Mutations in a minibinder against a tRNA-binding domain

The target is a tRNA-binding domain-containing protein, or one domain of it. The site consists mostly of strands and loops, where lysines and acidic side chains lie among aromatic and aliphatic ones. The binder is an 84-residue, three-helix protein. All structures and binding outcomes here come from computation, and none has been measured.

Target sequence: METQTELEKEIGTIEPEMLSLKPEKVKIVEVKVLPVGEKKNLKVNCLVKHPDKEESITISSVSYLRDKAVKTTGLWYNLDKEENIQKGSALAIFLEKTNSKNLKELEGKEVDTELDGNYLCFKAY

Starting binder sequence: NDYEDDDEYFDKERRQQDRYLLKLLRYFERRIRRYARAGDRRGLLRLRREVRRVLKKGKFEGNMAIYVRYQLLRLIRRAIRALA

Co-folded model of the target and the binder:
Amino acid sequence: METQTELEKEIGTIEPEMLSLKPEKVKIVEVKVLPVGEKKNLKVNCLVKHPDKEESITISSVSYLRDKAVKTTGLWYNLDKEENIQKGSALAIFLEKTNSKNLKELEGKEVDTELDGNYLCFKAY
Amino acid sequence: NDYEDDDEYFDKERRQQDRYLLKLLRYFERRIRRYARAGDRRGLLRLRREVRRVLKKGKFEGNMAIYVRYQLLRLIRRAIRALA
Repeated sequence: METQTELEKEIGTIEPEMLSLKPEKVKIVEVKVLPVGEKKNLKVNCLVKHPDKEESITISSVSYLRDKAVKTTGLWYNLDKEENIQKGSALAIFLEKTNSKNLKELEGKEVDTELDGNYLCFKAY
Repeated sequence: NDYEDDDEYFDKERRQQDRYLLKLLRYFERRIRRYARAGDRRGLLRLRREVRRVLKKGKFEGNMAIYVRYQLLRLIRRAIRALA
């Protein structure tokens, strides 16, 4: 339509509508266990397909029930002394909610989400 | 692992990620402007690939990550079009 010079455009003050993620059902396409932080604690990192985004996005946190209250935390990869995923952990509850025997079975699962402030997290309650 | 440590690191990790994302935004914005002023279209194309790679490898999450990716790719696209 018009041929205005792109380099002469100034930064606007209108925030784009793409700043917020909507809590939609997502499809898990890739699962990795990655070290994070200074202590290198292991956390499960999921790449998901969100219906409103062309590019896949990352989710590594979950909301679940603990003592009849909703708690939100990272998908920490905690193992028991037999090297199995710790029973009762947020990760274990997430696997149970999604009918997954292990992390590999998460790939392809469609999972509800909710917002925790500016972050999308899995809903496992 | 210590479950109490996990809770402490949860909030800290998110804050550190968002602060780092803002540093990336400023860093790449300066480079976009530099290539654009130089008329270096090929440099802008290489920069676009670098931005995509860095943001993918970082596995950043949340609304800040969405904004930074959108803003940087938009700025590069507009700069390339202006040099056509």

Each round mutates the template, the best binder so far, and is judged against it.

Round 1 combines Arg33Gly in helix 1 with Ala82Phe in helix 3. Neither original residue holds a steady target contact. The variant is predicted to be about equivalent to the template, which is retained. The new residues also make no lasting contact, so both positions appear to lie outside the interface.

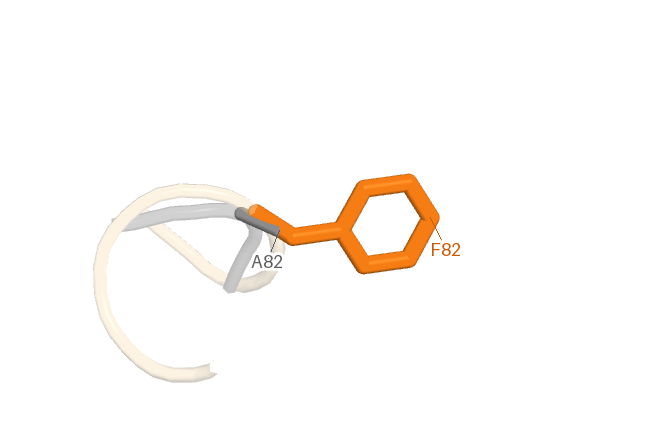
Ala82Phe has no target residue near enough to draw; close-ups show old side chains in gray, new ones in orange and target residues in blue. Throughout, dashed lines are the polar contacts of just the one model drawn; the text counts only contacts that most of the models share.

Round 2 tests Arg14Tyr in helix 1. Arg14 forms a salt bridge with target Asp116, packs against target Tyr119 and shares a backbone hydrogen bond with it. The mutation severely impairs predicted binding and is discarded. No reliable pose emerges. A ring could in principle pack against another tyrosine, but it probably cannot make up for the lost charge pair.

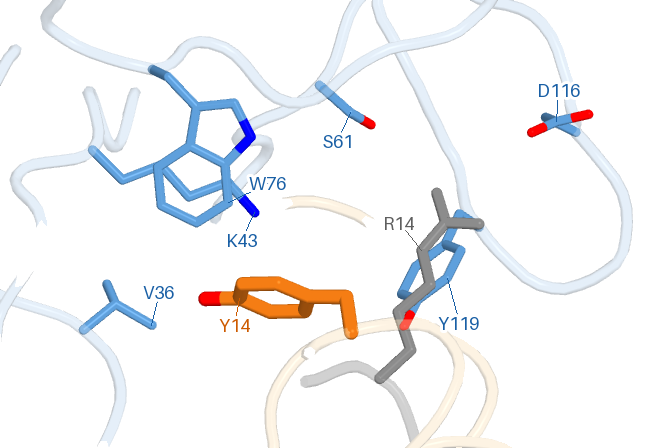
Arg14Tyr, with target Ser61, Asp116 and Tyr119 among its neighbors.

Round 3 makes Arg69Lys in helix 3, where the arginine lies against target Glu55 and pairs with its charge. Predicted affinity is essentially unchanged, and the template stays. Lysine keeps the salt bridge without the packing, which suggests that either basic side chain serves here.

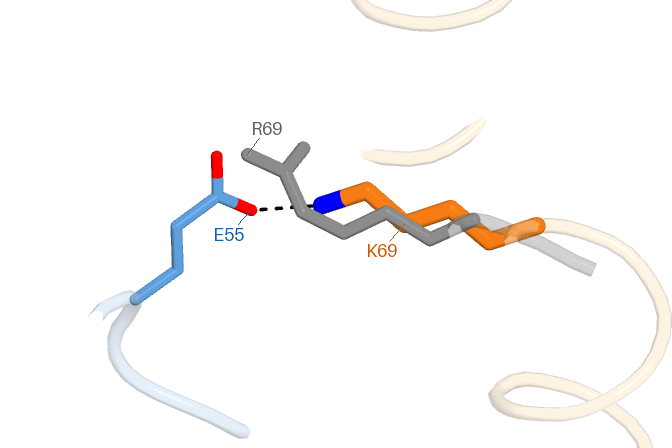
Arg69Lys beside target Glu55.

Round 4 introduces Arg14Gly at the residue that engages target Asp116 and Tyr119. The computed effect is a large reduction in binding, and the mutation is dropped. The complex cannot be modelled with confidence. Glycine offers neither charge nor side-chain packing, and it may also weaken the helix.

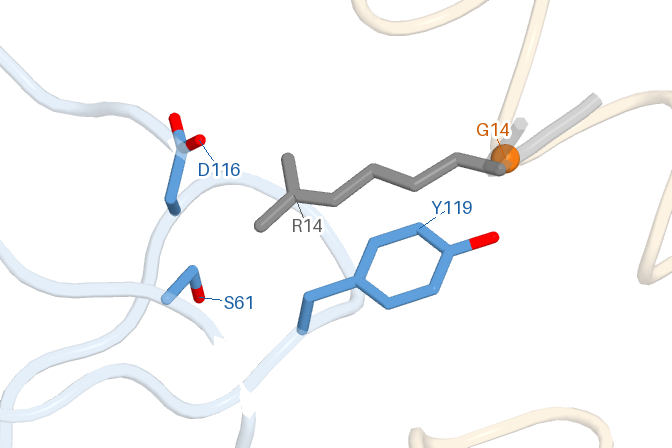
Arg14Gly laid onto the template's pose, with target Ser61, Asp116 and Tyr119.

Round 5 pairs Ile66Tyr with Ala82Asn, both in helix 3. Ile66 rests on target Leu21, while Ala82 has no regular partner. Binding is expected to decrease, so the template stands. Tyr66 reaches target Leu21, Lys53 and Ile57, and Asn82 stays out of contact. The added packing does not explain the loss; the ring may be too bulky, but its effect is not isolated.

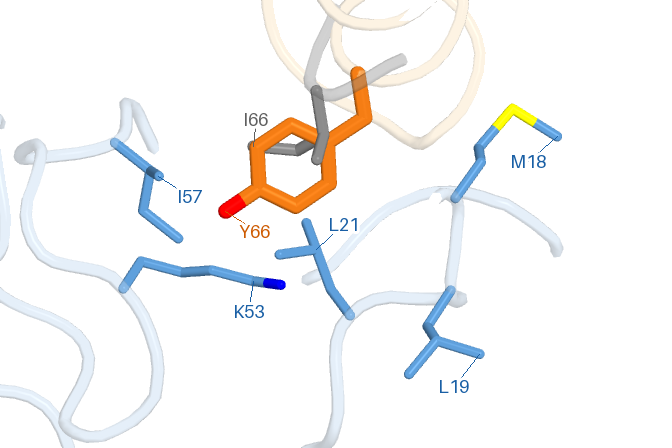
Ile66Tyr near target Leu19, Leu21, Lys53 and Ile57.

Round 6 changes adjacent helix 1 residues with Glu13Asp and Arg14Met. Glu13 packs against target Val36 and forms a salt bridge with target Lys43, while Arg14 pairs with target Asp116. The prediction is far worse than for the template, and neither mutation is kept. No dependable pose is found. Aspartate has a shorter reach and methionine has no charge, so both salt bridges may suffer.

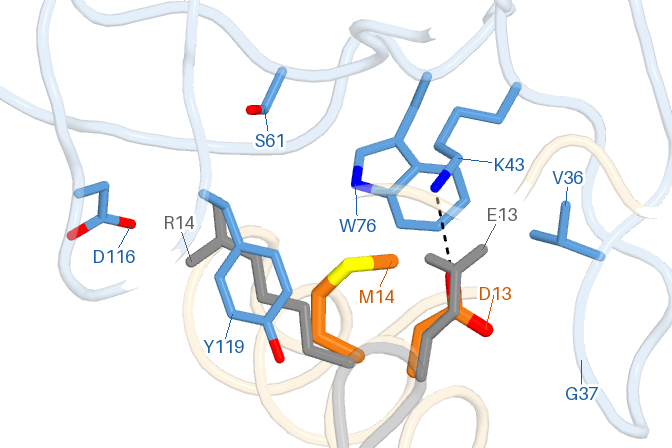
Glu13Asp and Arg14Met, with target Val36, Lys43, Asp116 and Tyr119.

Round 7 combines Tyr3Phe, in the N-terminal loop, with Glu13Arg. Tyr3 leans on target Asn78, and Glu13 contacts target Val36 and Lys43. Together the mutations greatly impair modelled binding and are rejected. The variant has no well-defined pose. Placing a positive charge opposite target Lys43 is a likelier cause than removing a hydroxyl, although the two are not separated.

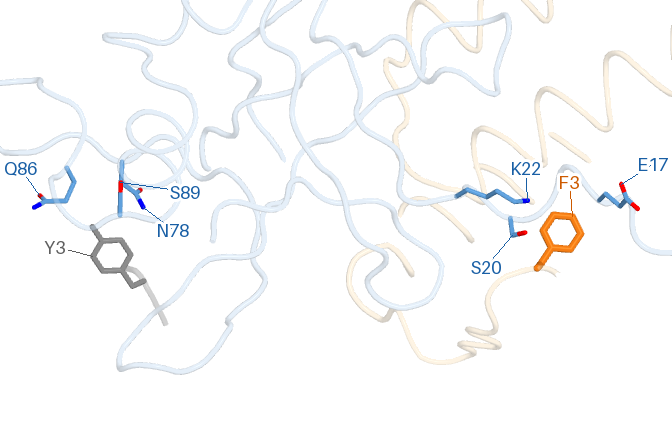
Tyr3Phe laid onto the template's pose, near target Asn78, Gln86 and Ser89.

Round 8 makes Gly62Ser and Asn63Thr, where a loop enters helix 3. Gly62 only grazes target Leu21, Asn118 and Tyr119. Asn63 packs against target Ser20 and Asn118 and hydrogen-bonds to target Asn118 and the Leu21 backbone. Predicted affinity stays about the same, and the template is unchanged.

In a shifted pose, Ser62 meets target Tyr119, while Thr63 packs against target Leu21, Ile57 and Asn118 and keeps the backbone bond to the last. The binder's loop gains backbone bonds to target Thr58, but salt bridges to target Glu38 and Glu55 disappear. These gains and losses plausibly cancel.

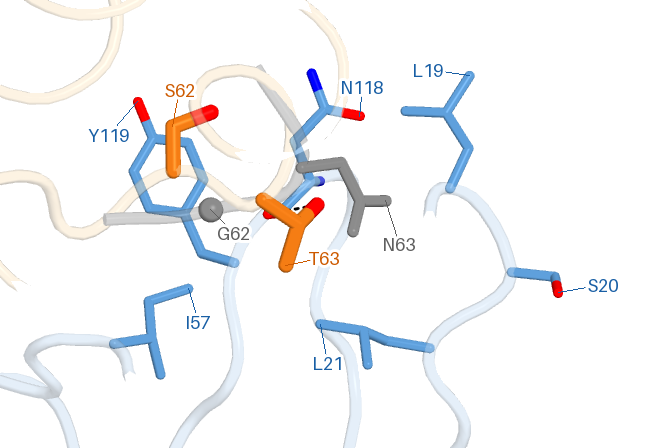
Gly62Ser and Asn63Thr, with target Leu21, Ile57, Asn118 and Tyr119.

Round 9 tests Tyr3Pro with Ile66Val, replacing residues that touch target Asn78 and Leu21, respectively. The predicted effect is an improvement, and this variant becomes the template. Pro3 has no steady contact, while Val66 packs against target Leu19 as well as Leu21. Binder Asp7 gains a salt bridge with target Arg66, and binder Lys12 loses one with target Glu38. Valine may fit the leucines better, or proline may restrain the loop; neither can be credited alone.

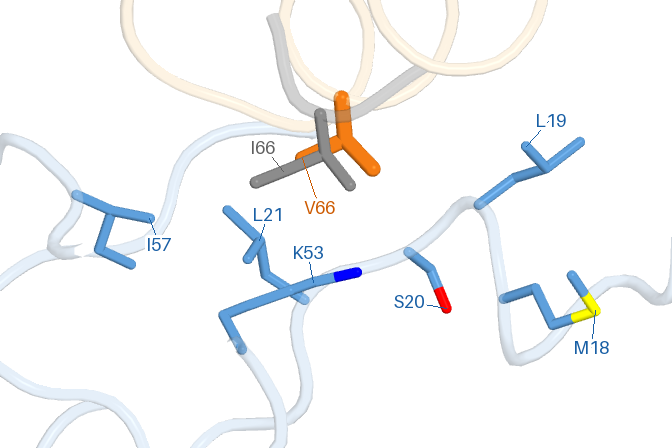
Ile66Val near target Leu19, Leu21, Lys53 and Ile57.

Round 10 introduces Lys56Arg and Lys57Glu in helix 2, where neither lysine contacts the target consistently. Binding is expected to increase, and both mutations are carried forward. The new residues also lack steady contacts, and the binder loses polar links to target Arg66, Thr73 and Asn78. The contacts therefore do not account for the gain.

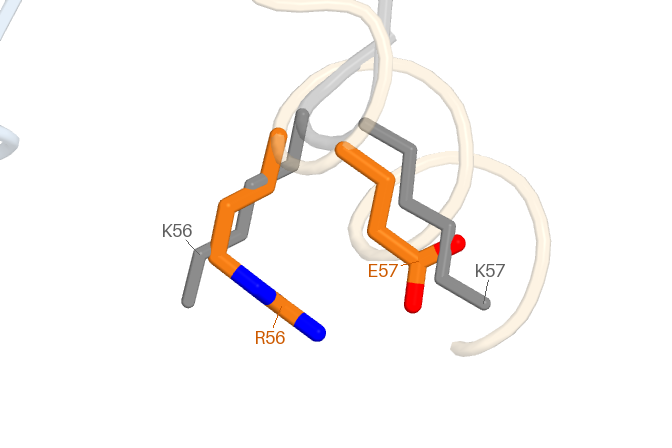
Lys56Arg and Lys57Glu, with no target residue close enough to draw.

Round 11 combines the loop mutations Asp2Asn and Glu61Arg. Asp2 has no stable partner. Glu61 lies along target Thr58, Ile59 and Ser60, hydrogen-bonding to the serine's side chain and backbone. The variant is computed to be far worse and is set aside. No credible pose results. Arginine is a poor substitute for a hydrogen-bond acceptor, which makes Glu61Arg the likelier cause.

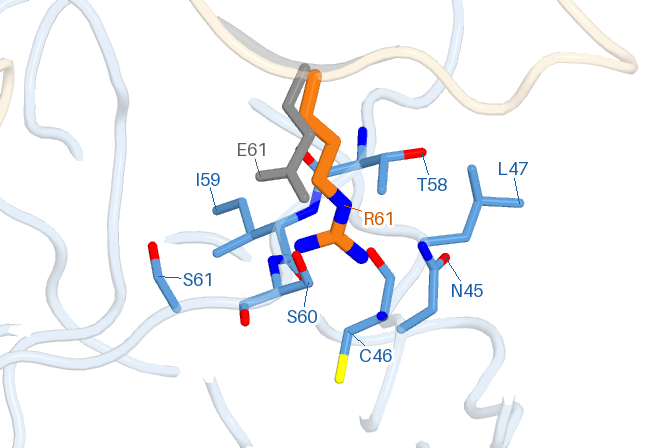
Glu61Arg laid onto the template's pose, beside target Thr58, Ile59 and Ser60.

Round 12 makes Arg14Asn, again at the partner of target Asp116 and Tyr119. The mutation strongly impairs predicted binding and is not adopted. The pose is left uncertain. As with tyrosine and glycine, the likely problem is the loss of a long, positive side chain, for which polarity alone seems insufficient.

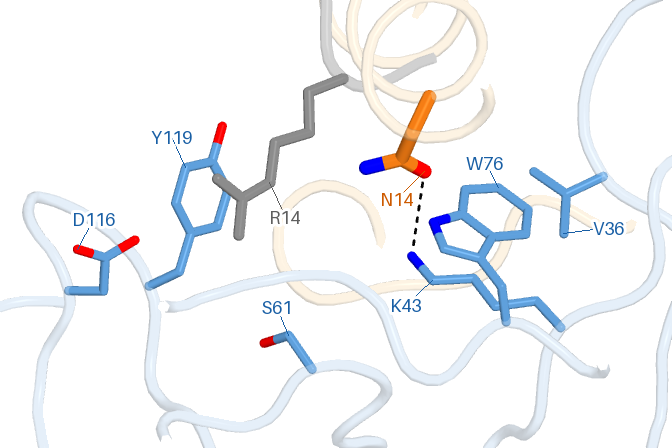
Arg14Asn, with target Ser61, Asp116 and Tyr119 nearby.

Round 13 pairs Glu61Val with Tyr67Leu. Glu61 bonds to target Ser60, and Tyr67, in helix 3, rests on target Leu19. Predicted affinity falls sharply, so the template remains. The binder cannot be placed reliably. Valine, like arginine, cannot accept the glutamate's hydrogen bonds, although the loss of the Tyr67 ring may also contribute.

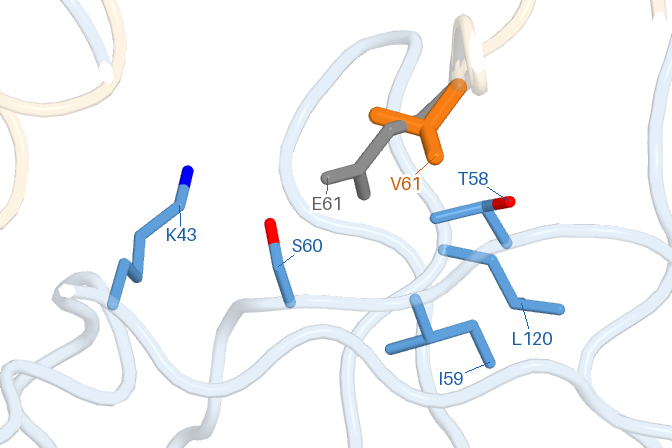
Glu61Val laid onto the template's pose, near target Thr58, Ile59 and Ser60.

Round 14 tests Asp2Asn alone, at a position with no persistent target contact. The modelled effect is an improvement, and the variant becomes the template. Asn2 hydrogen-bonds to target Asn78. Binder Pro3 now meets target Asn41, and binder Glu4 packs against target Ser89 and bonds to the backbone of target Ala90. The neutral amide, which can both donate and accept hydrogen bonds, seems to help this acidic loop settle. The result also points to Glu61Arg as the source of the loss in round 11.

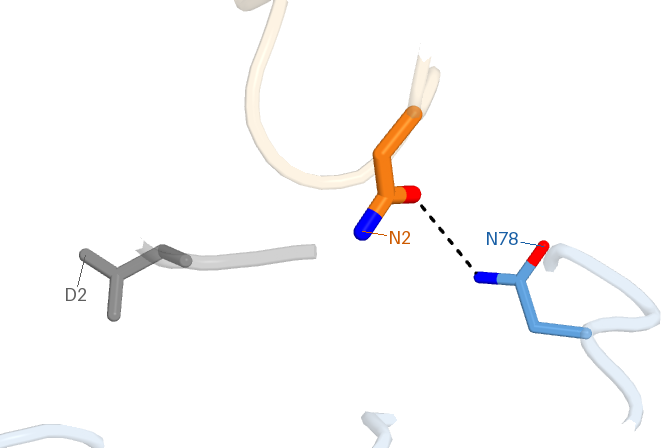
Asp2Asn beside target Asn78, with the old binder laid onto the new pose.

Round 15 combines Asp18Asn in helix 1 with Arg69Tyr. Asp18 hydrogen-bonds to target Tyr119, and Arg69 forms its salt bridge with target Glu55. Binding is expected to decrease greatly, and both mutations are discarded. Each new residue hydrogen-bonds to the same partner, but the pose shifts, with binder Arg56 now pairing with target Glu55. Losing the charge at position 69 may be responsible, though Asp18Asn cannot be excluded.

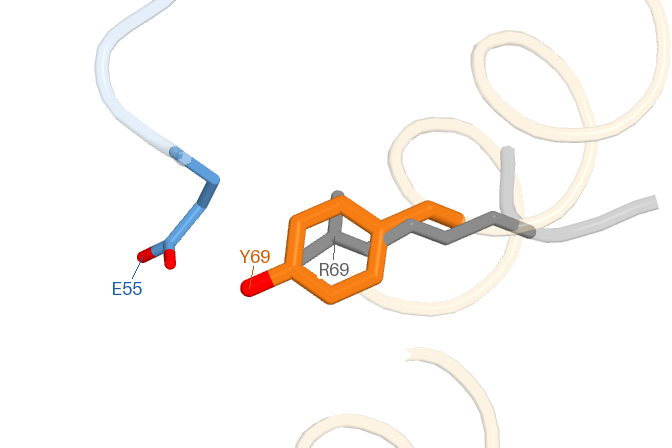
Arg69Tyr beside target Glu55.

Round 16 makes Gly62Tyr and Arg69Asn, replacing the glycine that brushes target Leu21 and the arginine paired with target Glu55. The prediction is far worse, and the template is kept. Tyr62 packs against target Leu21, Lys53 and Ile57 and hydrogen-bonds to the lysine, while Asn69 loses contact. The pose moves, and binder Asn2 and Pro3 lose their template contacts. Added bulk, the missing salt bridge, or both could be the cause.

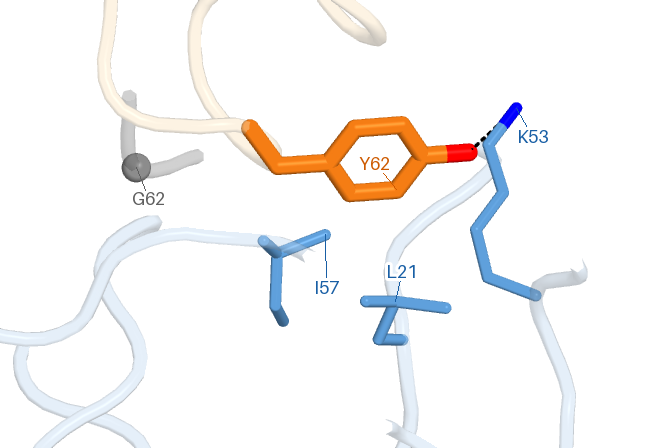
Gly62Tyr with target Leu21, Lys53 and Ile57, the old binder laid onto the new pose.

Round 17 tests Pro3Val with Asp7Glu. Pro3 packs against target Asn41 and Trp76, and Asp7, in helix 1, forms a salt bridge with target Lys71. The pair impairs predicted binding and is not retained. Val3 keeps the packing and adds a backbone bond to target Asn78, but Glu7 has no steady partner, and binder Glu4 leaves target Trp76 and Ser89. The longer acid may be misaligned, or the loop may be looser without proline.

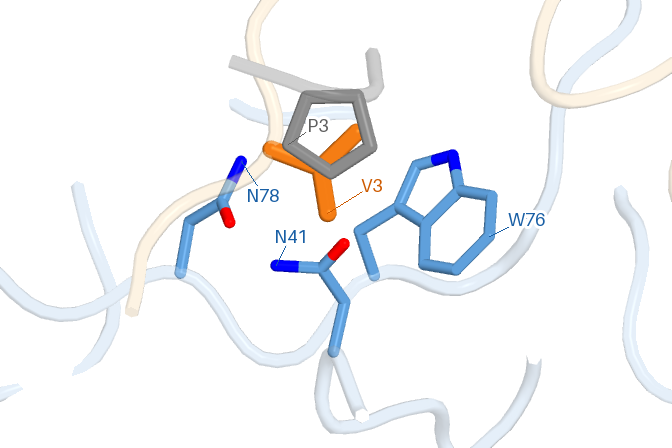
Pro3Val with target Asn41, Trp76 and Asn78.

The best design is the round 14 variant, carrying Asp2Asn, Tyr3Pro, Lys56Arg, Lys57Glu and Ile66Val. It is predicted to bind far better than the starting binder, and its interface is modelled with confidence.

Final binder sequence: NNPEDDDEYFDKERRQQDRYLLKLLRYFERRIRRYARAGDRRGLLRLRREVRRVLREGKFEGNMAVYVRYQLLRLIRRAIRALA

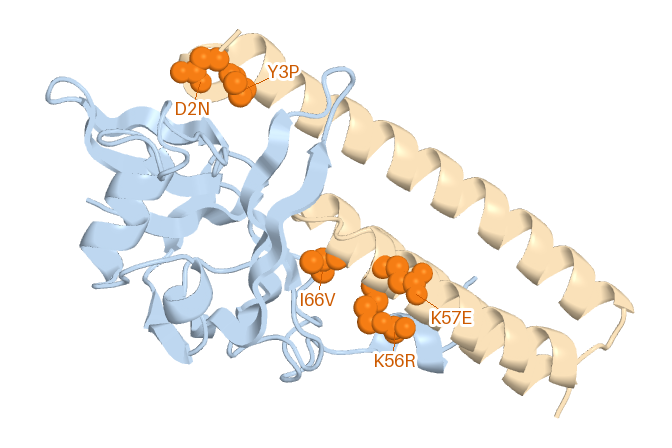
The final complex, with the target in pale blue, the binder in pale orange and side chains that differ from the start as orange spheres.

Against this target, the predictions most clearly favor arginine at binder position 14, facing target Asp116 and Tyr119. Evidence from paired mutations also supports glutamate at 13 for target Lys43, glutamate at 61 for target Ser60, and aspartate at 7 for target Lys71. At 69, either arginine or lysine suits target Glu55. In the N-terminal loop, the models prefer asparagine at 2 for target Asn78. Proline at 3 and a compact valine at 66, against target Leu19 and Leu21, are favored as a pair. Binder Tyr9 and Phe10 supply aromatic packing near target Trp76 and Thr73, respectively, but are untested.

The predictions argue against removing or reversing the charges at 13, 14, 61 and 69 and, more tentatively, against tyrosine at 62 or 66, where extra contacts accompany weaker modelled binding.